The target is a helix-turn-helix domain protein from Phaeobacter: MTATYDTIAMRERLQALLEEHGVSMRVASIKGESTPGYLHSVIKGGAEPTVQKLAQICSANGFSLAYVLFGFEVSPETERLMALMEKEPQARDGILSLLDKK

The starting binder is a nanobody, numbered sequentially along its chain: QVKLEESGGGLVQAGRSLRLSCAASEHTFSIVAMGWFRQAPGKERESVAVISLLSGSASYADSVKGRFTISRDNAKKTLYLQMNSLKPEDTAVYYCAARKNGEPGLGSWGQGTQVTVSS

A model of the two together, with the target as the first chain:
């Protein structure tokens, strides 16, 4: 799976999460131990965030960093299934064959 | 996309409780977040509570913390909002919304259910 970073989409997802959680850019920035204007500069001002700062802000606000960066995340159940399939290549190949025939 | 149907709204006296339900039309493992939103007359729609279907973590508006509880029944794919100690300020149309994995935001919305709290 090739994840593609798109800074415009990343900013849109971050804005959507703020709206979804009902948290202002200022409050979310402060929760992440950043300046009050940090997220405004990233989302509206075009500033490029560091991965470290995004991770801090996401963790503090309950946002998934993977979703923010790439728009995709997996459930713990799916992660467990993936790990089990790595141990059982024949089962994995069988499942892939079945699902690809949709 | 995903069809969402709210129920449980109505007229209730201040201090009482209501429980809202939101049923999803499909058994969708692709839904990663759901939430409740409300819109009072003349005001913008605001977030009330959001829950991650991946982690189970919930977040609440300050105005409802300690009074409202968001939860879901995994078996029935139903989202709930338990609203206790209702105030006239809670009067609004309440909407259920969902975000699918890969969507840039909440892409699915219910039609809304009216909650009216009288003093």
């Amino acid at each position: 799976m090739t994840a593609t970073y798109d800074t415009i989409a990343m900013r849109e997802r971050l804005q959507a999460l703020l709206e979804e959680h009902g948290v202002s850019m200022r409050v979310a920035s402060i929760k992440g131990e950043s300046t009050p204007g940090y997220l405004h500069s990233v989302i509206k001002g075009g500033a490029e965030p560091t991965v470290q700062k995004l991770a801090q802000i996401c963790s503090a606000n309950g946002f998934s960093l993977a979703y923010v960066l790439f728009g995709f995340e997996v459930s713990p159940e799916t992660e467990r299934l993936m790990a089990l399939m790595e141990k059982e290549p024949q089962a994995r190949d069988g499942i892939l064959s079945l699902l690809d025939k949709k | 996309q995903v069809k969402l149907e709210e129920s449980g709204g109505g007229l209730v006296q201040a201090g009482r409780s209501l429980r809202l339900s939101c049923a999803a039309s499909e058994h969708t493992f692709s839904i990663v977040a759901m939430g409740w939103f409300r819109q009072a007359p003349g005001k913008e729609r605001e977030s009330v509570a959001v829950i991650s279907l991946l982690s189970g973590s919930a977040s609440y508006a300050d105005s409802v913390k300690g009074r409202f509880t968001i939860s879901r029944d995994n078996a029935k794919k139903t989202l709930y909002l338990q609203m206790n100690s209702l105030k006239p300020e809670d009067t609004a149309v309440y909407y259920c919304a969902a975000r699918k994995n890969g969507e840039p935001g909440l892409g699915s919305w219910g039609q809304g259910t009216q909650v009216t709290v009288s003093s």

All structures and binding effects here are computed estimates, and none has been tested experimentally.

## Round 1: A33G

Binder A33, in CDR1, only grazes target E20. What does the replacement A33G do?

Prediction: The variant binds more weakly, so the starting design remains the reference for comparison. No reliable binding pose emerges, and so faint a contact does not explain the loss.

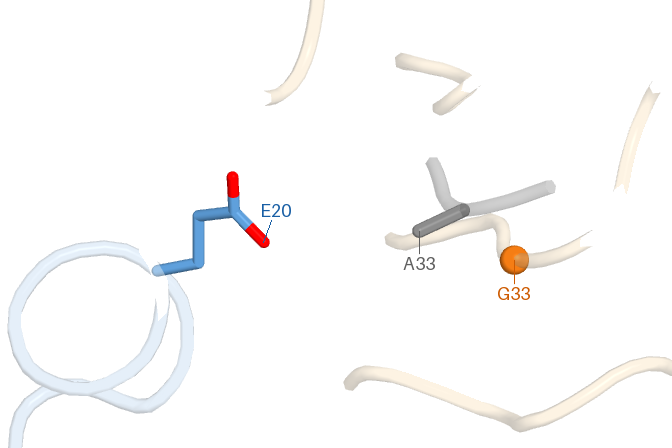
A33G near target E20, with the old side chain gray, the new one orange and target residues blue. Here and below, any dashes link polar atoms that lie close in one sampled model; the text follows the consensus of the predictions, so the two can differ.

## Round 2: R99N and G105V

In CDR3, R99 forms salt bridges with target E20 and E73 and rests against Y67, while G105 brushes target A16 and Y67. How do R99N and G105V fare?

Prediction: Affinity is expected to decrease sharply, and the pose is uncertain. Lost charge pairing, crowding by valine, or both could be responsible.

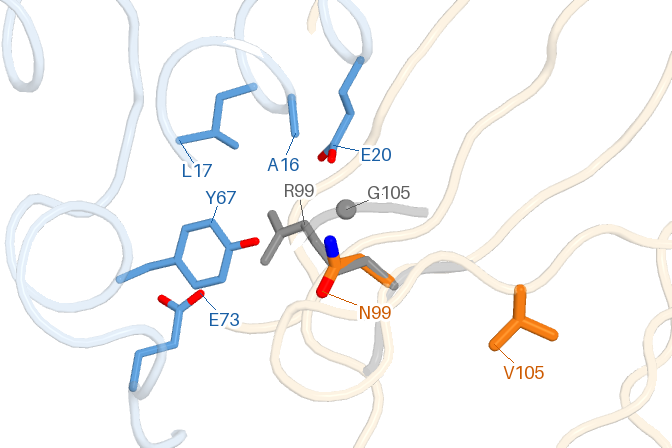
R99N and G105V overlaid on the reference pose, near target A16, E20, Y67 and E73.

## Round 3: N101D

CDR3's N101 lies against target F72 and E73, hydrogen-bonding to the latter's backbone. What happens with N101D?

Prediction: Binding is modelled as much weaker, with no dependable pose. Aspartate lacks asparagine's hydrogen-bond donor and is probably repelled by target E73.

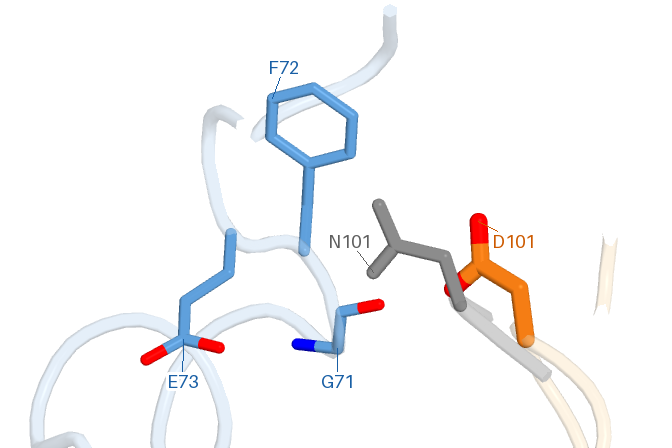
N101D beside target G71, F72 and E73.

## Round 4: G105W

What if G105W puts the largest side chain where glycine skims target A16 and Y67?

Prediction: There is a large decrease in computed affinity, and no clear binding arrangement. The indole ring likely has too little room.

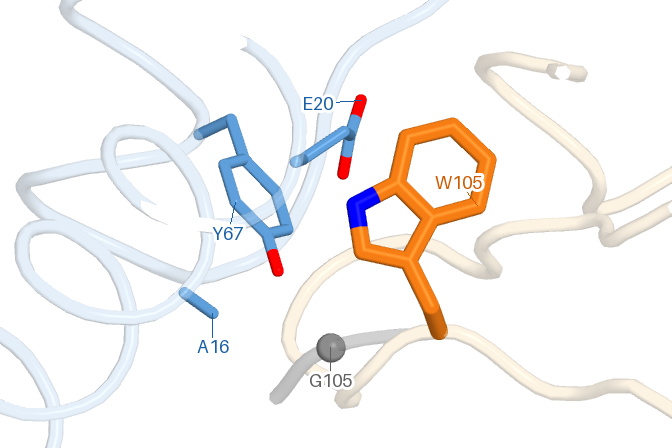
G105W overlaid on the reference pose, near target A16, E20 and Y67.

## Round 5: G102P and G105S

CDR3's G102 shares a backbone hydrogen bond with target G71, and G105 lightly touches target A16 and Y67. What follows from G102P with G105S?

Prediction: This pair is expected to bind far more weakly, and its pose is unresolved. Proline has no backbone NH to donate, which could break the bond, though serine may also contribute.

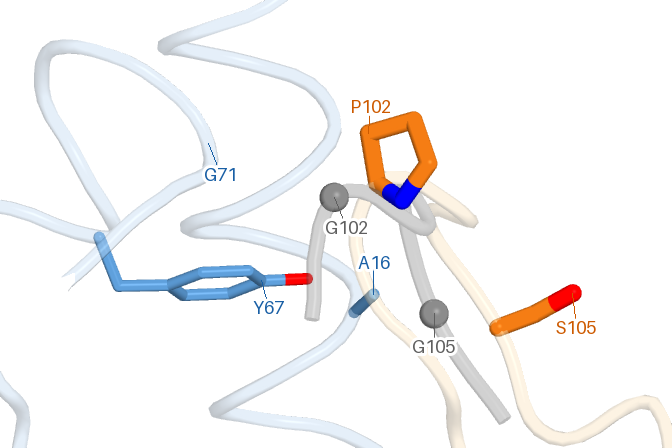
G102P and G105S near target A16, Y67 and G71.

## Round 6: R99E

R99E reverses the charge that pairs with target E20 and E73, next to Y67. How does binding respond?

Prediction: Modelled affinity decreases steeply, leaving no trustworthy pose. A glutamate facing two target glutamates probably turns attraction into repulsion.

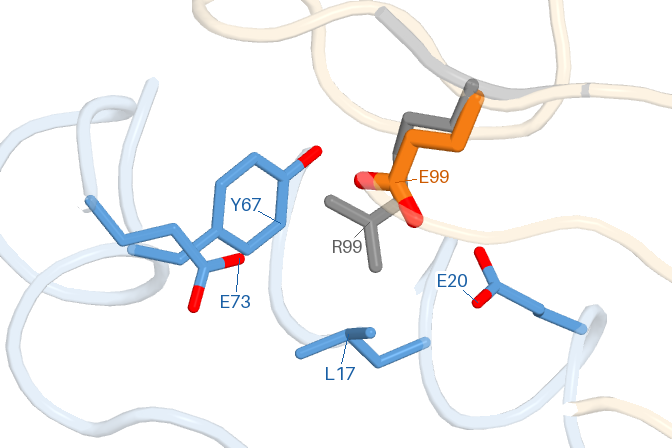
R99E overlaid on the reference pose, near target L17, E20, Y67 and E73.

## Round 7: P104V

CDR3's P104 hydrogen-bonds through its backbone to target Y67. What does P104V change?

Prediction: The variant is expected to bind more tightly and becomes the reference. Valine trades that bond for packing against E12 and R13 on a target helix. Removing proline's ring may let the loop settle against their side-chain carbons.

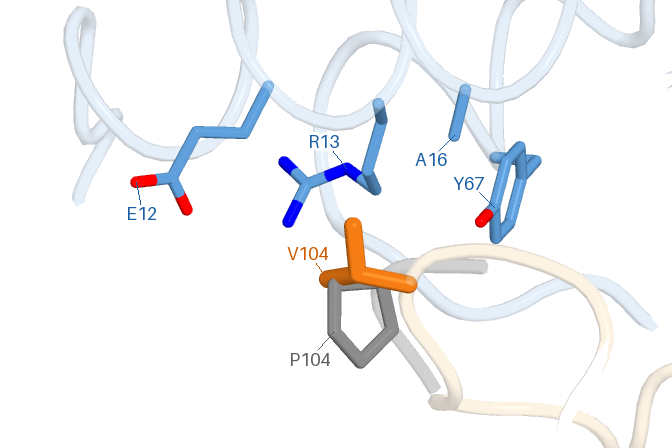
P104V among target E12, R13, A16 and Y67.

## Round 8: E103V and V104H

The backbone of CDR3's E103 bonds to target Y67, and V104 now meets target E12 and R13. What about E103V with V104H?

Prediction: Computed binding is much weaker, with no settled pose. Histidine may fit the helix poorly, or branched valine at 103 may distort the loop.

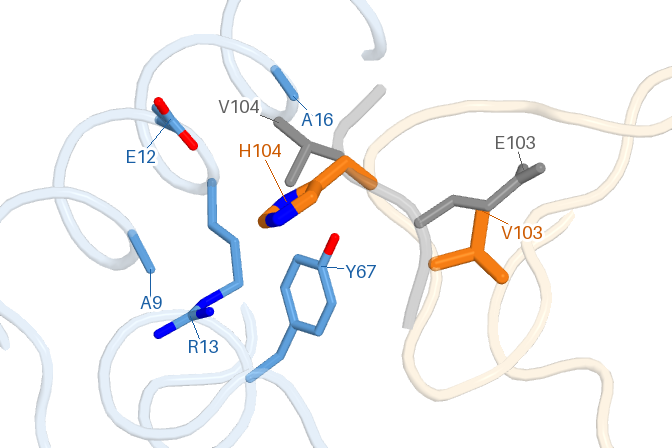
E103V and V104H near target E12, R13, A16 and Y67.

## Round 9: L54F and S57Y

In CDR2, L54 contacts target E73, V74 and S75, while S57 has no lasting partner. What comes of L54F and S57Y?

Prediction: Modelled affinity increases, and both replacements join the reference. F54 keeps leucine's contacts and reaches target P76, Y57 lies against target N61 and G62, and binder V32 picks up contact with target E73. The rings plausibly cover more surface, though their separate contributions are unknown.

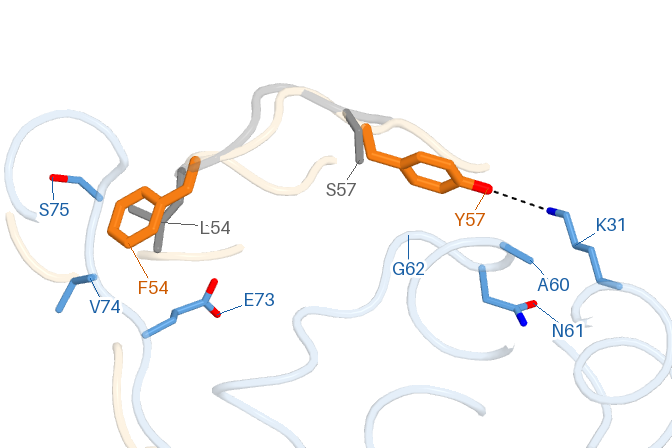
L54F and S57Y near target N61, G62, E73, V74 and S75.

## Round 10: V50I and R99K

CDR2's V50 sits against target E20 and H21. In this reference, R99 pairs with target E20 and leans on Y67. How do V50I and R99K compare?

Prediction: The design is expected to bind more weakly. Both positions keep their partners, and K99 and the V104 backbone even add hydrogen bonds to target Y67, so the contacts leave the decline unexplained.

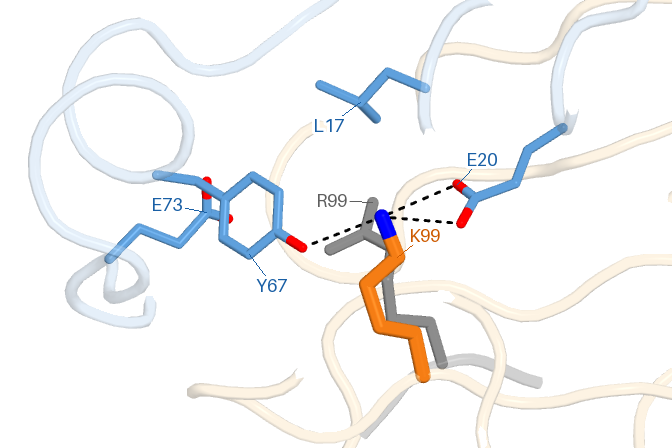
R99K beside target L17, E20, Y67 and E73.

## Round 11: Y57N and G102E

Y57 covers target N61 and G62, and G102 bonds to the backbone of target G71. What is the effect of Y57N with G102E?

Prediction: Computed affinity is essentially unchanged, and the reference stays. N57 loses tyrosine's contacts, while E102 keeps the backbone bond and adds packing against target F72. Binder G105 gains a backbone bond to target Y67. Gains and losses may cancel.

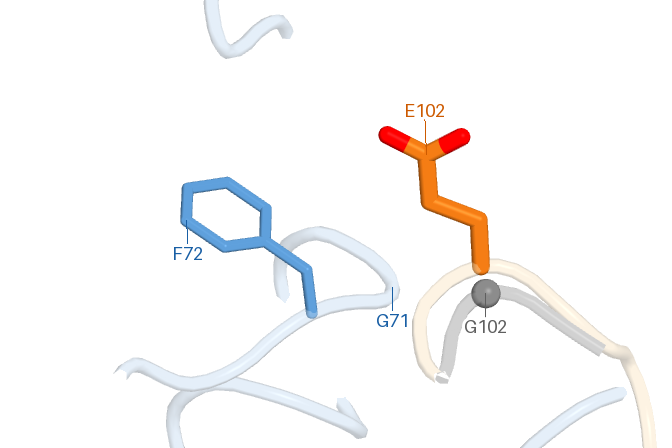
G102E beside target G71 and F72.

## Round 12: R99L and L106K

R99 engages target E20 and Y67, and CDR3's L106 also presses against that glutamate. What if R99L and L106K move the positive charge?

Prediction: Expected affinity decreases greatly, and the binder cannot be placed reliably. Lysine at 106 apparently cannot stand in for arginine's salt bridge, and losing leucine's packing may add to the cost.

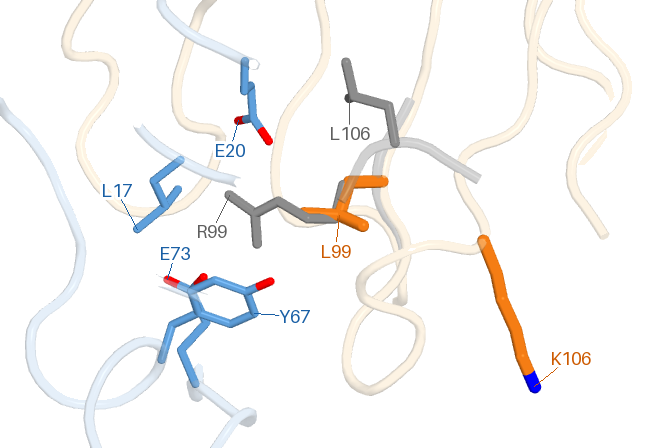
R99L and L106K overlaid on the reference pose, near target L17, E20, Y67 and E73.

## Round 13: V32I and A58T

CDR1's V32 touches target E73, while CDR2's A58 makes no consistent contact. Where do V32I and A58T lead?

Prediction: The variant is modelled to bind more tightly and becomes the reference. I32 contacts both target Y67 and E73, and the G105 backbone gains a bond to that tyrosine. T58 still has no steady partner. Isoleucine's extra carbon may fill a gap, but threonine could help indirectly.

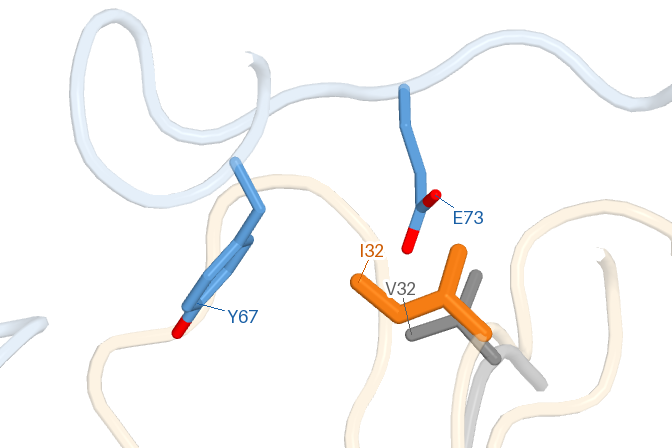
V32I beside target Y67 and E73.

## Round 14: F54L and Y57S

F54 spans target E73 through P76, and Y57 meets target N61 and G62. What happens when F54L and Y57S restore the starting residues?

Prediction: Computed affinity decreases. L54 holds only target E73 and S75, and S57 just grazes target G62, although binder S59 gains packing against target H21. The smaller side chains probably bury less surface.

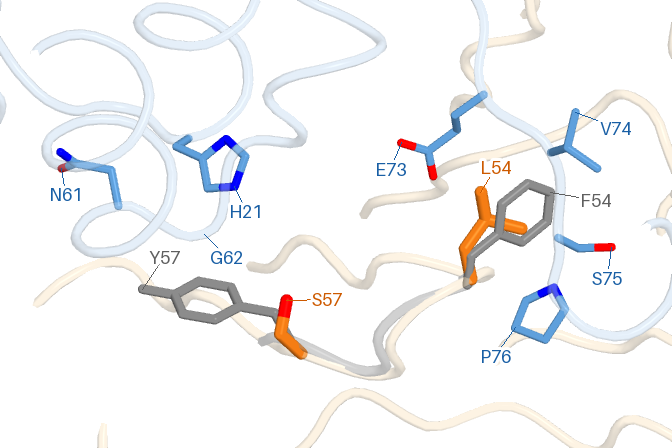
F54L and Y57S near target H21, N61, G62 and E73 through P76.

## Round 15: N101W and E103Q

N101 touches target F72 and bonds to the backbone of target E73, while E103's backbone bonds to target Y67. What do N101W and E103Q bring?

Prediction: The pair is expected to bind much more weakly. Q103 keeps its bond. W101 still meets target F72 but loses the hydrogen bond, and binder F54 loses target S75 and P76. Tryptophan's bulk may shift the interface, though the charge lost at 103 could also matter.

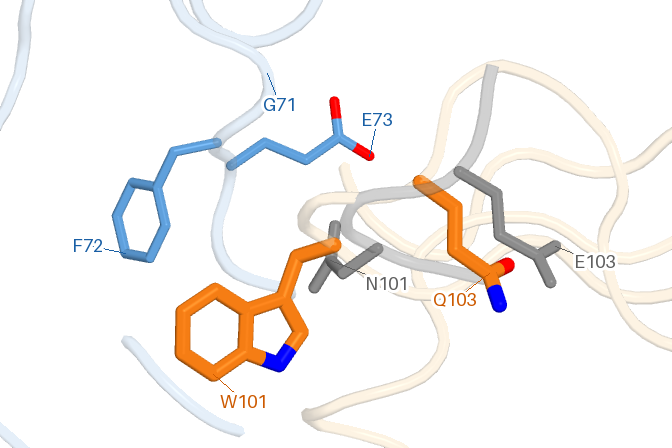
N101W and E103Q near target G71, F72 and E73.

## Round 16: G105S

G105 now hydrogen-bonds through its backbone to target Y67. How does G105S behave alone?

Prediction: Modelled binding is weaker. Serine loses that bond and only brushes target A16, E20 and Y67, while binder V50 loses target E20. Binder Y57 and S59 gain packing against target H21, and R99 bonds to target Y67. Even a small side chain seems to displace the loop.

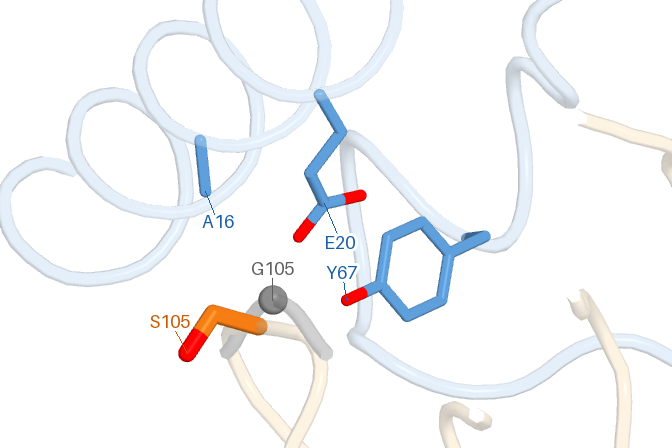
G105S beside target A16, E20 and Y67.

## Round 17: F54I and R99L

F54 lies along target E73 through P76, and R99 contacts target E20 and Y67. What results from F54I with R99L?

Prediction: Computed affinity decreases sharply, without a credible pose. Losing the salt bridge is a likely cause, perhaps compounded by losing the aromatic ring.

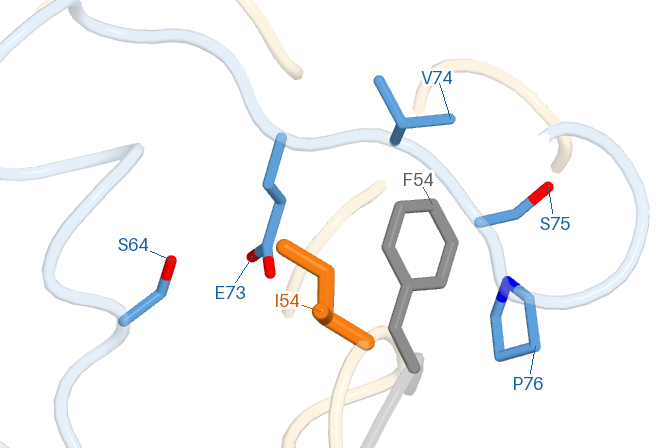
F54I overlaid on the reference pose, near target S64 and E73 through P76.

## What the predictions favor

The best design carries V32I, L54F, S57Y, A58T and P104V. It has a confidently modelled interface and is predicted to bind far more tightly than the start.

Its sequence is: QVKLEESGGGLVQAGRSLRLSCAASEHTFSIIAMGWFRQAPGKERESVAVISLFSGYTSYADSVKGRFTISRDNAKKTLYLQMNSLKPEDTAVYYCAARKNGEVGLGSWGQGTQVTVSS

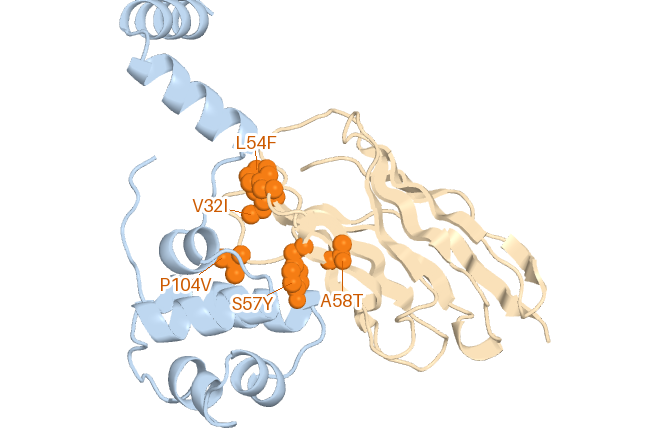
The final complex, with the target pale blue, the binder pale orange and changed side chains as orange spheres.

The predictions favor arginine at binder position 99, pairing with target E20. Binder F37, V50 and L106 pack around that glutamate, and S47 bonds to its backbone. Every variant replacing R99 fares worse, with the smallest loss in the one that keeps a positive charge there.

Along target Y67 and G71 through E73, the models favor hydrogen bonds from CDR3: asparagine at 101, backbone bonds from 102 and 103, and glycine at 105. Around this core they favor added packing, with valine at 104 against the target helix and aromatic rings at 54 and 57, supported as a pair. Isoleucine at 32 also appears to suit the site, though it is tested only alongside T58.

The changes to avoid are negative charge at 99 or 101, a side chain at 105 and glycine at 33. Proline at 102 and tryptophan at 101 also look unfavorable, although each is seen only with a second replacement.